Scientist: A phenylalanine sits on a surface helix of our target, a PIN domain protein from Spirochaetota.

The target sequence is: MSFEIESKLLIQEQIKKGYFNLVWSFILDFENEENPYEDIKESVKNWKKISKEFVQPEDVIRIKANELRKKYGFGAKDSLHISCALYSQCDYLLTTDKKMIKKGLSLNHIKILNPIQFVAQMEEENDQ

The starting nanobody is: EVQLVESGGGLVQAGGSLRLSCVASGITFGGDFMAWYRQPPGNERDWVATILGGGTYYADSVKGRFTVSRDNAKNTLYLQMNSLEPEDTATYYCWDFDYDIWGQGTLVTVSS

Predicted structure:
């Protein structure tokens, strides 16, 4: 089992126990529909089932996403993900997209991390 | 270079139906993300409906009455509007996310 898989399972358990709130969105639904691998699609649906909030494509999402595209150079889909996360006041956006993580270092009010980085940060905070 | 043209608006009595069309010209639709908006007389533009891939999303005020759909072979986005109410009177606009462009709009007037 890779470290990435282990990190995702730990995060799911923390959400189920109520330590974190998961936000889902219309853009996450879209990306899951594009995935050609059925086992991955089903795994992603399990994440949606434990979410506390679903973000719809309201106009404020569009306005912020366009700002992110124009000002920071995010791609179309990445800008929608960040816009949804900012709209819901998320502390973190978790992704395996290295380019998105690097570009996200310039953002305030949200941290863009991969699941392994997130778990490591959680463990450091707990040891304090 | 890419233009969106709405059509199908007009005068209709309350309870009636209309189907709006939005045709892209120049090239195919830029992506999977398109929406309908409307601007009531003297008011700001409001979100109505979105299609993104296989998903459709609606403002609460139109849910159950309006249906957004797309025909990729015809480069056309549709809005089927049923059970129209006077409050639906507005200029309806089509929007494409990838190009960030709007059509010129088509007027819908719902009379009592």
């Amino acid at each position: 089992m890779s470290f990435e898989i282990e990190s995702k399972l730990l995060i799911q358990e923390q959400i189920k126990k109520g330590y974190f709130n998961l936000v889902w969105s219309f853009i996450l639904d879209f990306e899951n529909e594009e995935n050609p691998y059925e086992d991955i699609k089903e795994s992603v649906k399990n994440w949606k089932k434990i979410s506390k909030e679903f973000v719809q494509p309201e106009d404020v999402i569009r306005i912020k996403a366009n700002e992110l595209r124009k000002k920071y150079g995010f791609g179309a889909k990445d800008s929608l993900h960040i816009s949804c996360a900012l709209y819901s006041q998320c502390d973190y956006l978790l992704t395996t997209d290295k380019k998105m993580i690097k570009k996200g270092l310039s953002l305030n009010h949200i941290k863009i991390l991969n699941p392994i980085q997130f778990v490591a940060q959680m463990e450091e905070e707990n040891d304090q | 270079e890419v233009q969106l043209v709405e059509s199908g608006g007009g005068l209709v009595q309350a309870g009636g139906s209309l189907r709006l069309s939005c045709v892209a010209s120049g090239i195919t639709f830029g992506g999977d993300f398109m929406a309908w908006y409307r601007q009531p007389p003297g008011n700001e533009r409001d979100w109505v409906a979105t299609i993104l891939g296989g998903g459709t999303y609606y403002a609460d005020s139109v849910k159950g009455r309006f249906t957004v759909s797309r025909d990729n072979a015809k480069n056309t986005l549709y809005l089927q509007m049923n059970s129209l109410e006077p409050e639906d009177t507005a200029t309806y606009y089509c929007w494409d996310f990838d190009y960030d462009i709007w059509g010129q709009g088509t007027l819908v007037t719902v009379s009592s």

Colleague: That is target F26, numbering each chain sequentially rather than by an antibody scheme. All structures here, and all judgments of whether a mutation helps binding, are computed rather than measured.

Scientist: Will Y57→N, in CDR2, let the binder engage the target more strongly?

Colleague: The starting design has no reliable placement, so the tyrosine's partners are unknown. The prediction is no, less strongly. The variant cannot be placed either, leaving the loss unexplained.

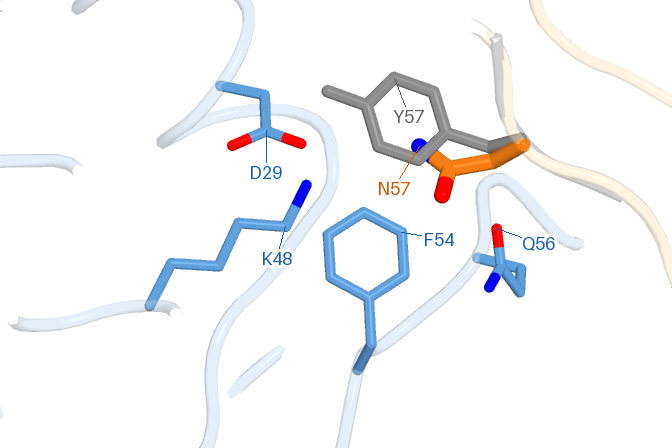
Y57→N near target D29, K48, F54 and Q56, with the old binder overlaid on the new pose (old side chain gray, new orange, target blue). Dashes in these pictures mark polar contacts in a single prediction; some don't hold up in repeat predictions, and the text doesn't count them.

Scientist: After F33→L in CDR1, where the contacts are also unknown, how well does it bind?

Colleague: Probably better, by the prediction, making this the best design so far. A defined pose emerges, with leucine grazing target F26 and L80. The smaller hydrophobic side chain may fit more easily.

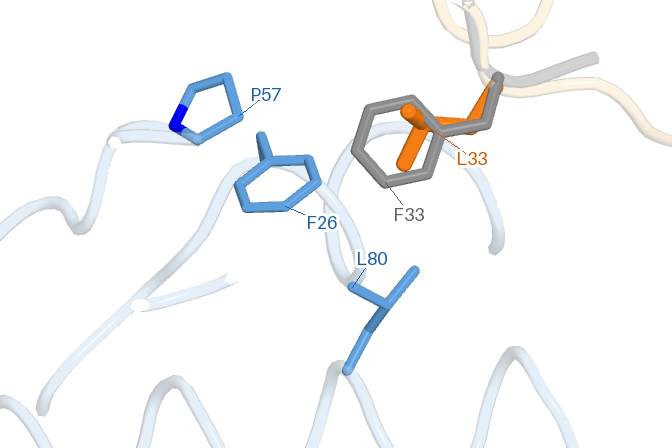
F33→L beside target F26, P57 and L80.

Scientist: Briefly, G53→W + F97→V and binding?

Colleague: G53 in CDR2 brushes target F30. F97 in CDR3 rests against target A65, R69, A76 and L80, with a backbone hydrogen bond to R69. The pair is predicted to impair binding greatly, and the pose becomes uncertain. Crowding at 53 or lost packing at 97 could be responsible.

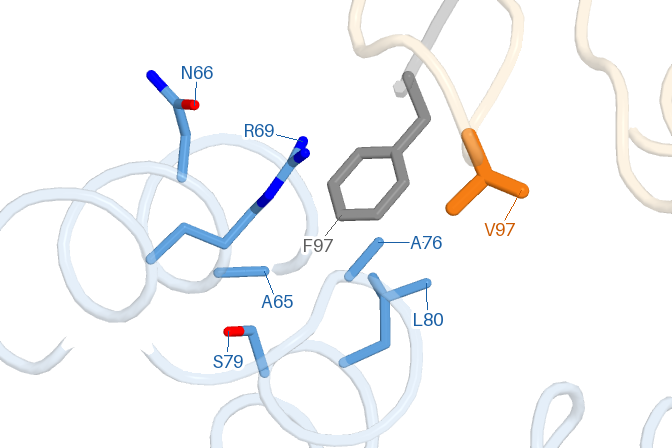
F97→V among target A65, N66, R69, A76, S79 and L80.

Scientist: Will L33→K strengthen binding, where leucine lightly meets target F26 and L80?

Colleague: No, predicted binding is far weaker, with no dependable pose. A charge probably suits those greasy neighbors poorly.

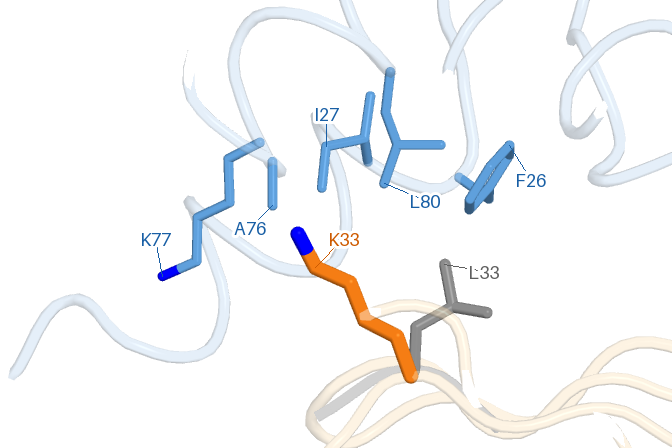
L33→K overlaid on the earlier pose, near target F26, I27, A76, K77 and L80.

Scientist: Binder Y57 now lies against target F26, F54 and P57. How does Y57→R fare?

Colleague: It is expected to bind much less well. Its placement is unclear, perhaps because flexible, charged arginine cannot replace a ring among other rings.

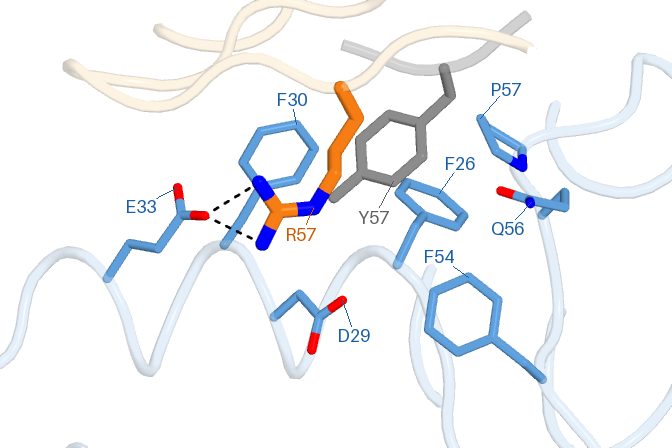
Y57→R near target F26, D29, F54 and P57.

Scientist: What about L52→W, at the CDR2 leucine contacting target F26, I27 and F30?

Colleague: It sharply impairs modelled binding. No convincing pose remains, and tryptophan may be too bulky against that helix.

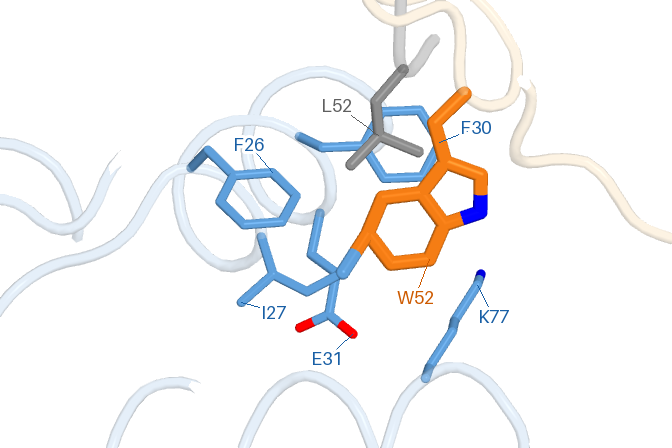
L52→W near target F26, I27, F30, E31 and K77.

Scientist: Will F97→I improve on the ring's hold on target A65, R69, A76 and L80?

Colleague: No, computed binding is weaker and the pose unresolved. Branched isoleucine probably cannot cover the same surface as a flat ring.

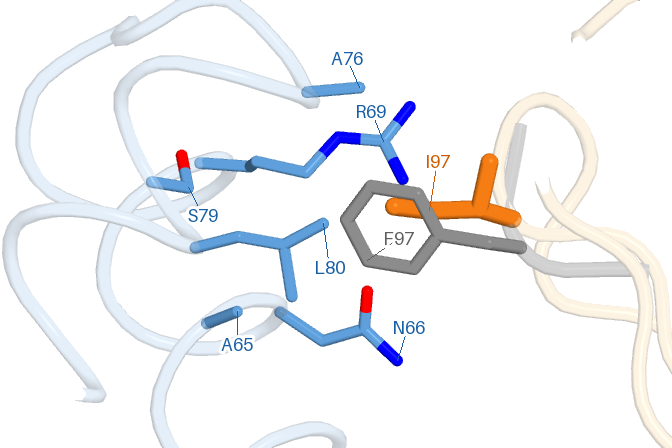
F97→I among target A65, R69, A76 and L80.

Scientist: Back at the leucine against target F26, I27 and F30, how well does L52→Y bind?

Colleague: Probably far less well, the prediction says. Like tryptophan, tyrosine leaves no trustworthy pose, suggesting too little room for large rings.

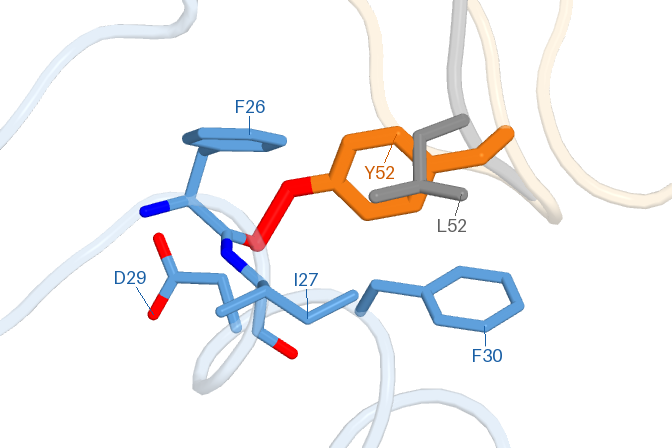
L52→Y beside target F26, I27, D29 and F30.

Scientist: And Y57→F, removing the hydroxyl from the ring against target F26, F54 and P57?

Colleague: It severely impairs predicted binding, and the binder has no clear placement. The hydroxyl seems to matter, though those packing contacts do not explain why.

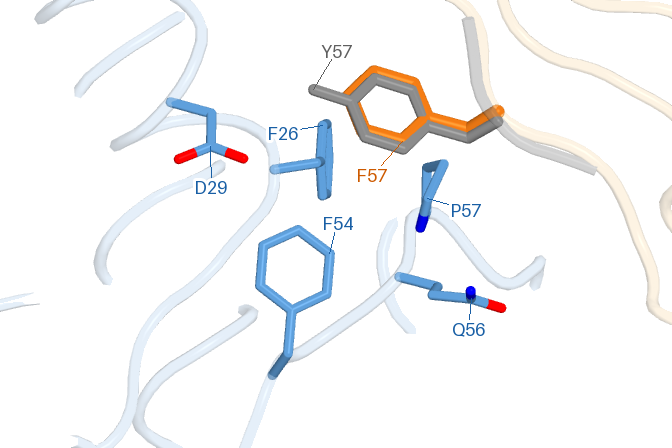
Y57→F near target F26, D29, F54, Q56 and P57.

Scientist: Will F97→L give stronger binding at the patch formed by target A65, R69, A76 and L80?

Colleague: No, much weaker binding is expected, again without a settled pose. Hydrophobicity alone appears insufficient here. The best design so far still carries only F33→L.

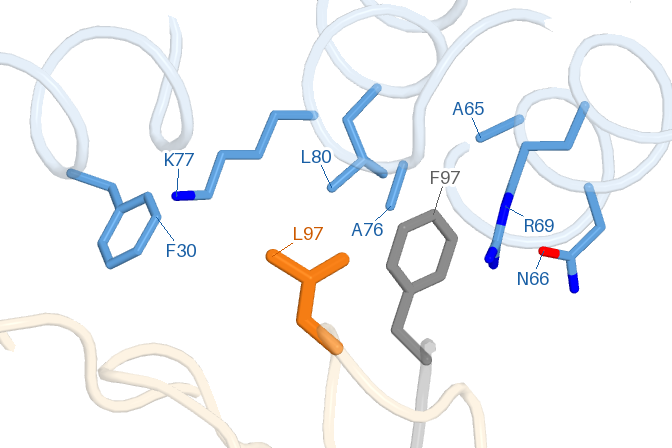
F97→L among target A65, R69, A76 and L80.

Scientist: How well does it bind after L52→I reshapes the side chain touching target F26, I27 and F30?

Colleague: Probably better, as modelled, so the mutation stays. Isoleucine keeps target F26 and F30 but leaves I27. Two hydrogen bonds appear, from the binder's G54 backbone to target E33 and from binder Y57 to target D29. Branching nearer the backbone may reseat the loop without adding bulk.

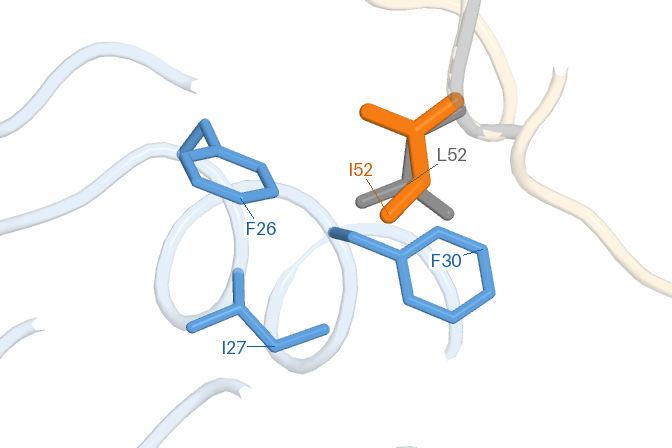
L52→I beside target F26, I27 and F30.

Scientist: Briefly, G31→D + L33→F in CDR1?

Colleague: G31 has no consistent partner, while L33 leans on target F26. The pair impairs predicted binding and is dropped. F33 reaches target F26, P57 and L80. D31 meets target F30, which binder D32 loses, but also approaches target E34. Repulsion between the acids may hurt, as may the restored ring, and this variant cannot separate them.

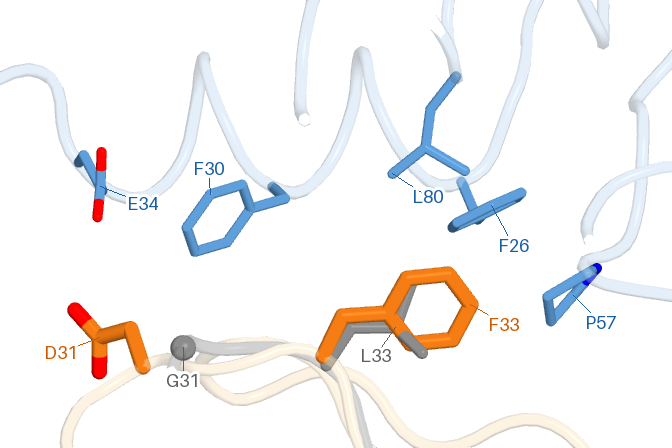
G31→D + L33→F near target F26, F30, E34, P57 and L80.

Scientist: Will G55→L + D98→E make it engage more strongly?

Colleague: G55 in CDR2 only skims target E33, and the backbone of D98 in CDR3 hydrogen bonds to target R69. Yes, binding is predicted to strengthen, and both carry forward. L55 covers target D29, F30 and E33, while E98 keeps the backbone bond. Binder Y58 gains a backbone hydrogen bond to target Q56 as binder G54 loses its own to E33. The added packing plausibly helps, but both mutations could contribute.

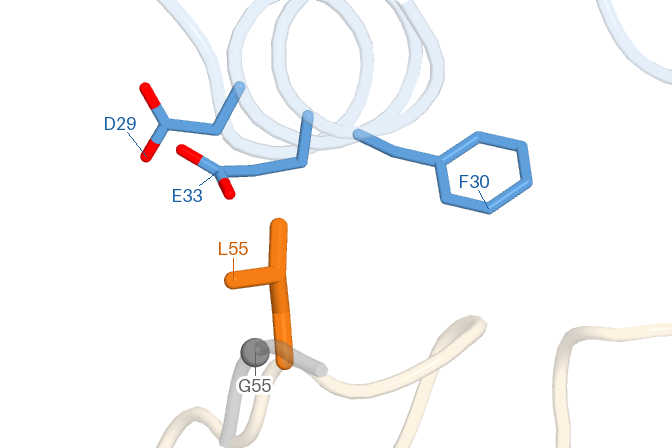
G55→L beside target D29, F30 and E33.

Scientist: Binder F97 still contacts target A65, R69, A76 and L80. How well does F97→Y bind?

Colleague: Better than before is the expectation, so this becomes the best design so far. Tyrosine preserves that packing and the backbone bond to target R69, and adds a hydrogen bond to the backbone of target A76. Its hydroxyl likely anchors a ring that already fits.

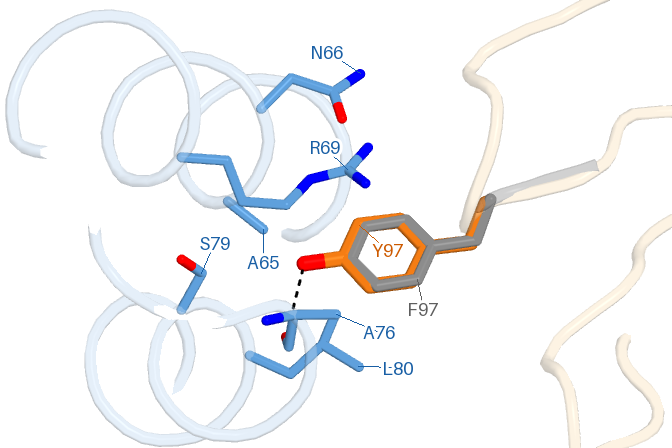
F97→Y among target A65, R69, A76 and L80.

Scientist: And Y97→N, replacing that ring and its link to target A76?

Colleague: It impairs computed binding, so tyrosine stays. Asparagine retains only the backbone bond to target R69, and binder D100 loses its salt bridge with target K70. A short polar side chain apparently cannot span the patch.

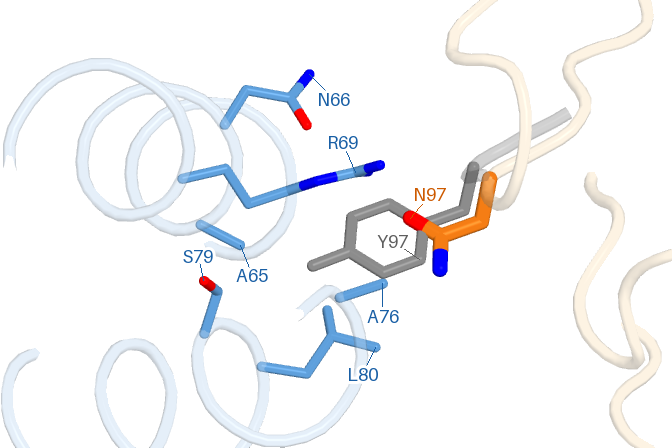
Y97→N among target A65, R69, A76 and L80.

Scientist: Will L55→A strengthen binding, where leucine lies across target D29, F30 and E33?

Colleague: No, modelled binding weakens. Alanine makes no lasting contact, which supports the idea that leucine's reach is useful.

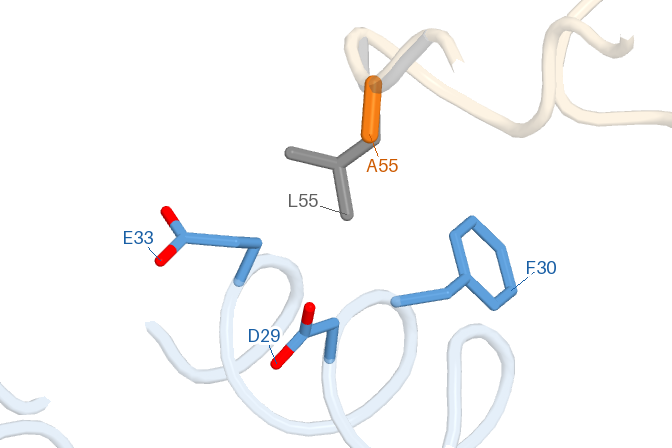
L55→A beside target D29, F30 and E33.

Scientist: Which design is best overall?

Colleague: The one with F33→L + L52→I + G55→L + F97→Y + D98→E. It is predicted to bind far better than the start, with a confidently modelled interface.

Its sequence is: EVQLVESGGGLVQAGGSLRLSCVASGITFGGDLMAWYRQPPGNERDWVATIIGGLTYYADSVKGRFTVSRDNAKNTLYLQMNSLEPEDTATYYCWDYEYDIWGQGTLVTVSS

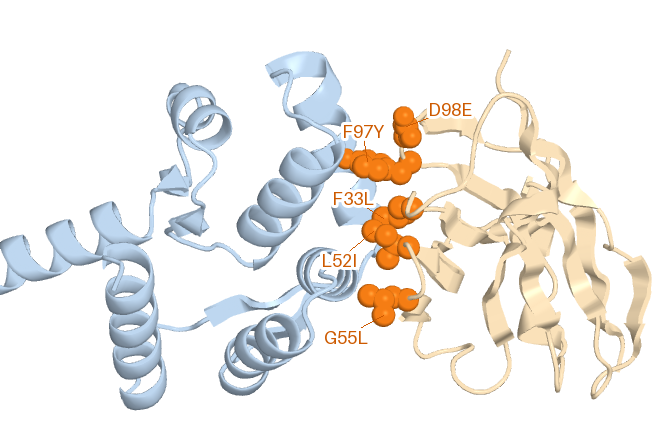
The final complex, with the target pale blue, the binder pale orange and side chains that differ from the start as orange spheres.

Scientist: So what does this target want from a binder?

Colleague: The predictions favor two binder tyrosines that each pack and hydrogen bond. Y97 fits against target A65, R69, A76 and L80 and bonds to the A76 backbone. Y57 meets target F26, F54 and P57 and bonds to D29. Around target F26 and F30, they favor medium-sized aliphatic side chains: binder L33, I52 and L55.

Other binder contacts are modelled but untested by mutation. Y37 hydrogen bonds to target D59, W47 and T50 lie against target P57, and W95 and W102 rest on target R62. D100 pairs with target N66 and K70. Binder E98 meets target R69 through its backbone, so its side-chain preference remains unclear.

In the binder, the predictions argue against lysine at 33, large rings at 52, shortening 55, replacing tyrosine at 57 and losing the ring at 97. Tryptophan at 53 and an acid near target E34 are also suspect, although each appears only alongside another mutation.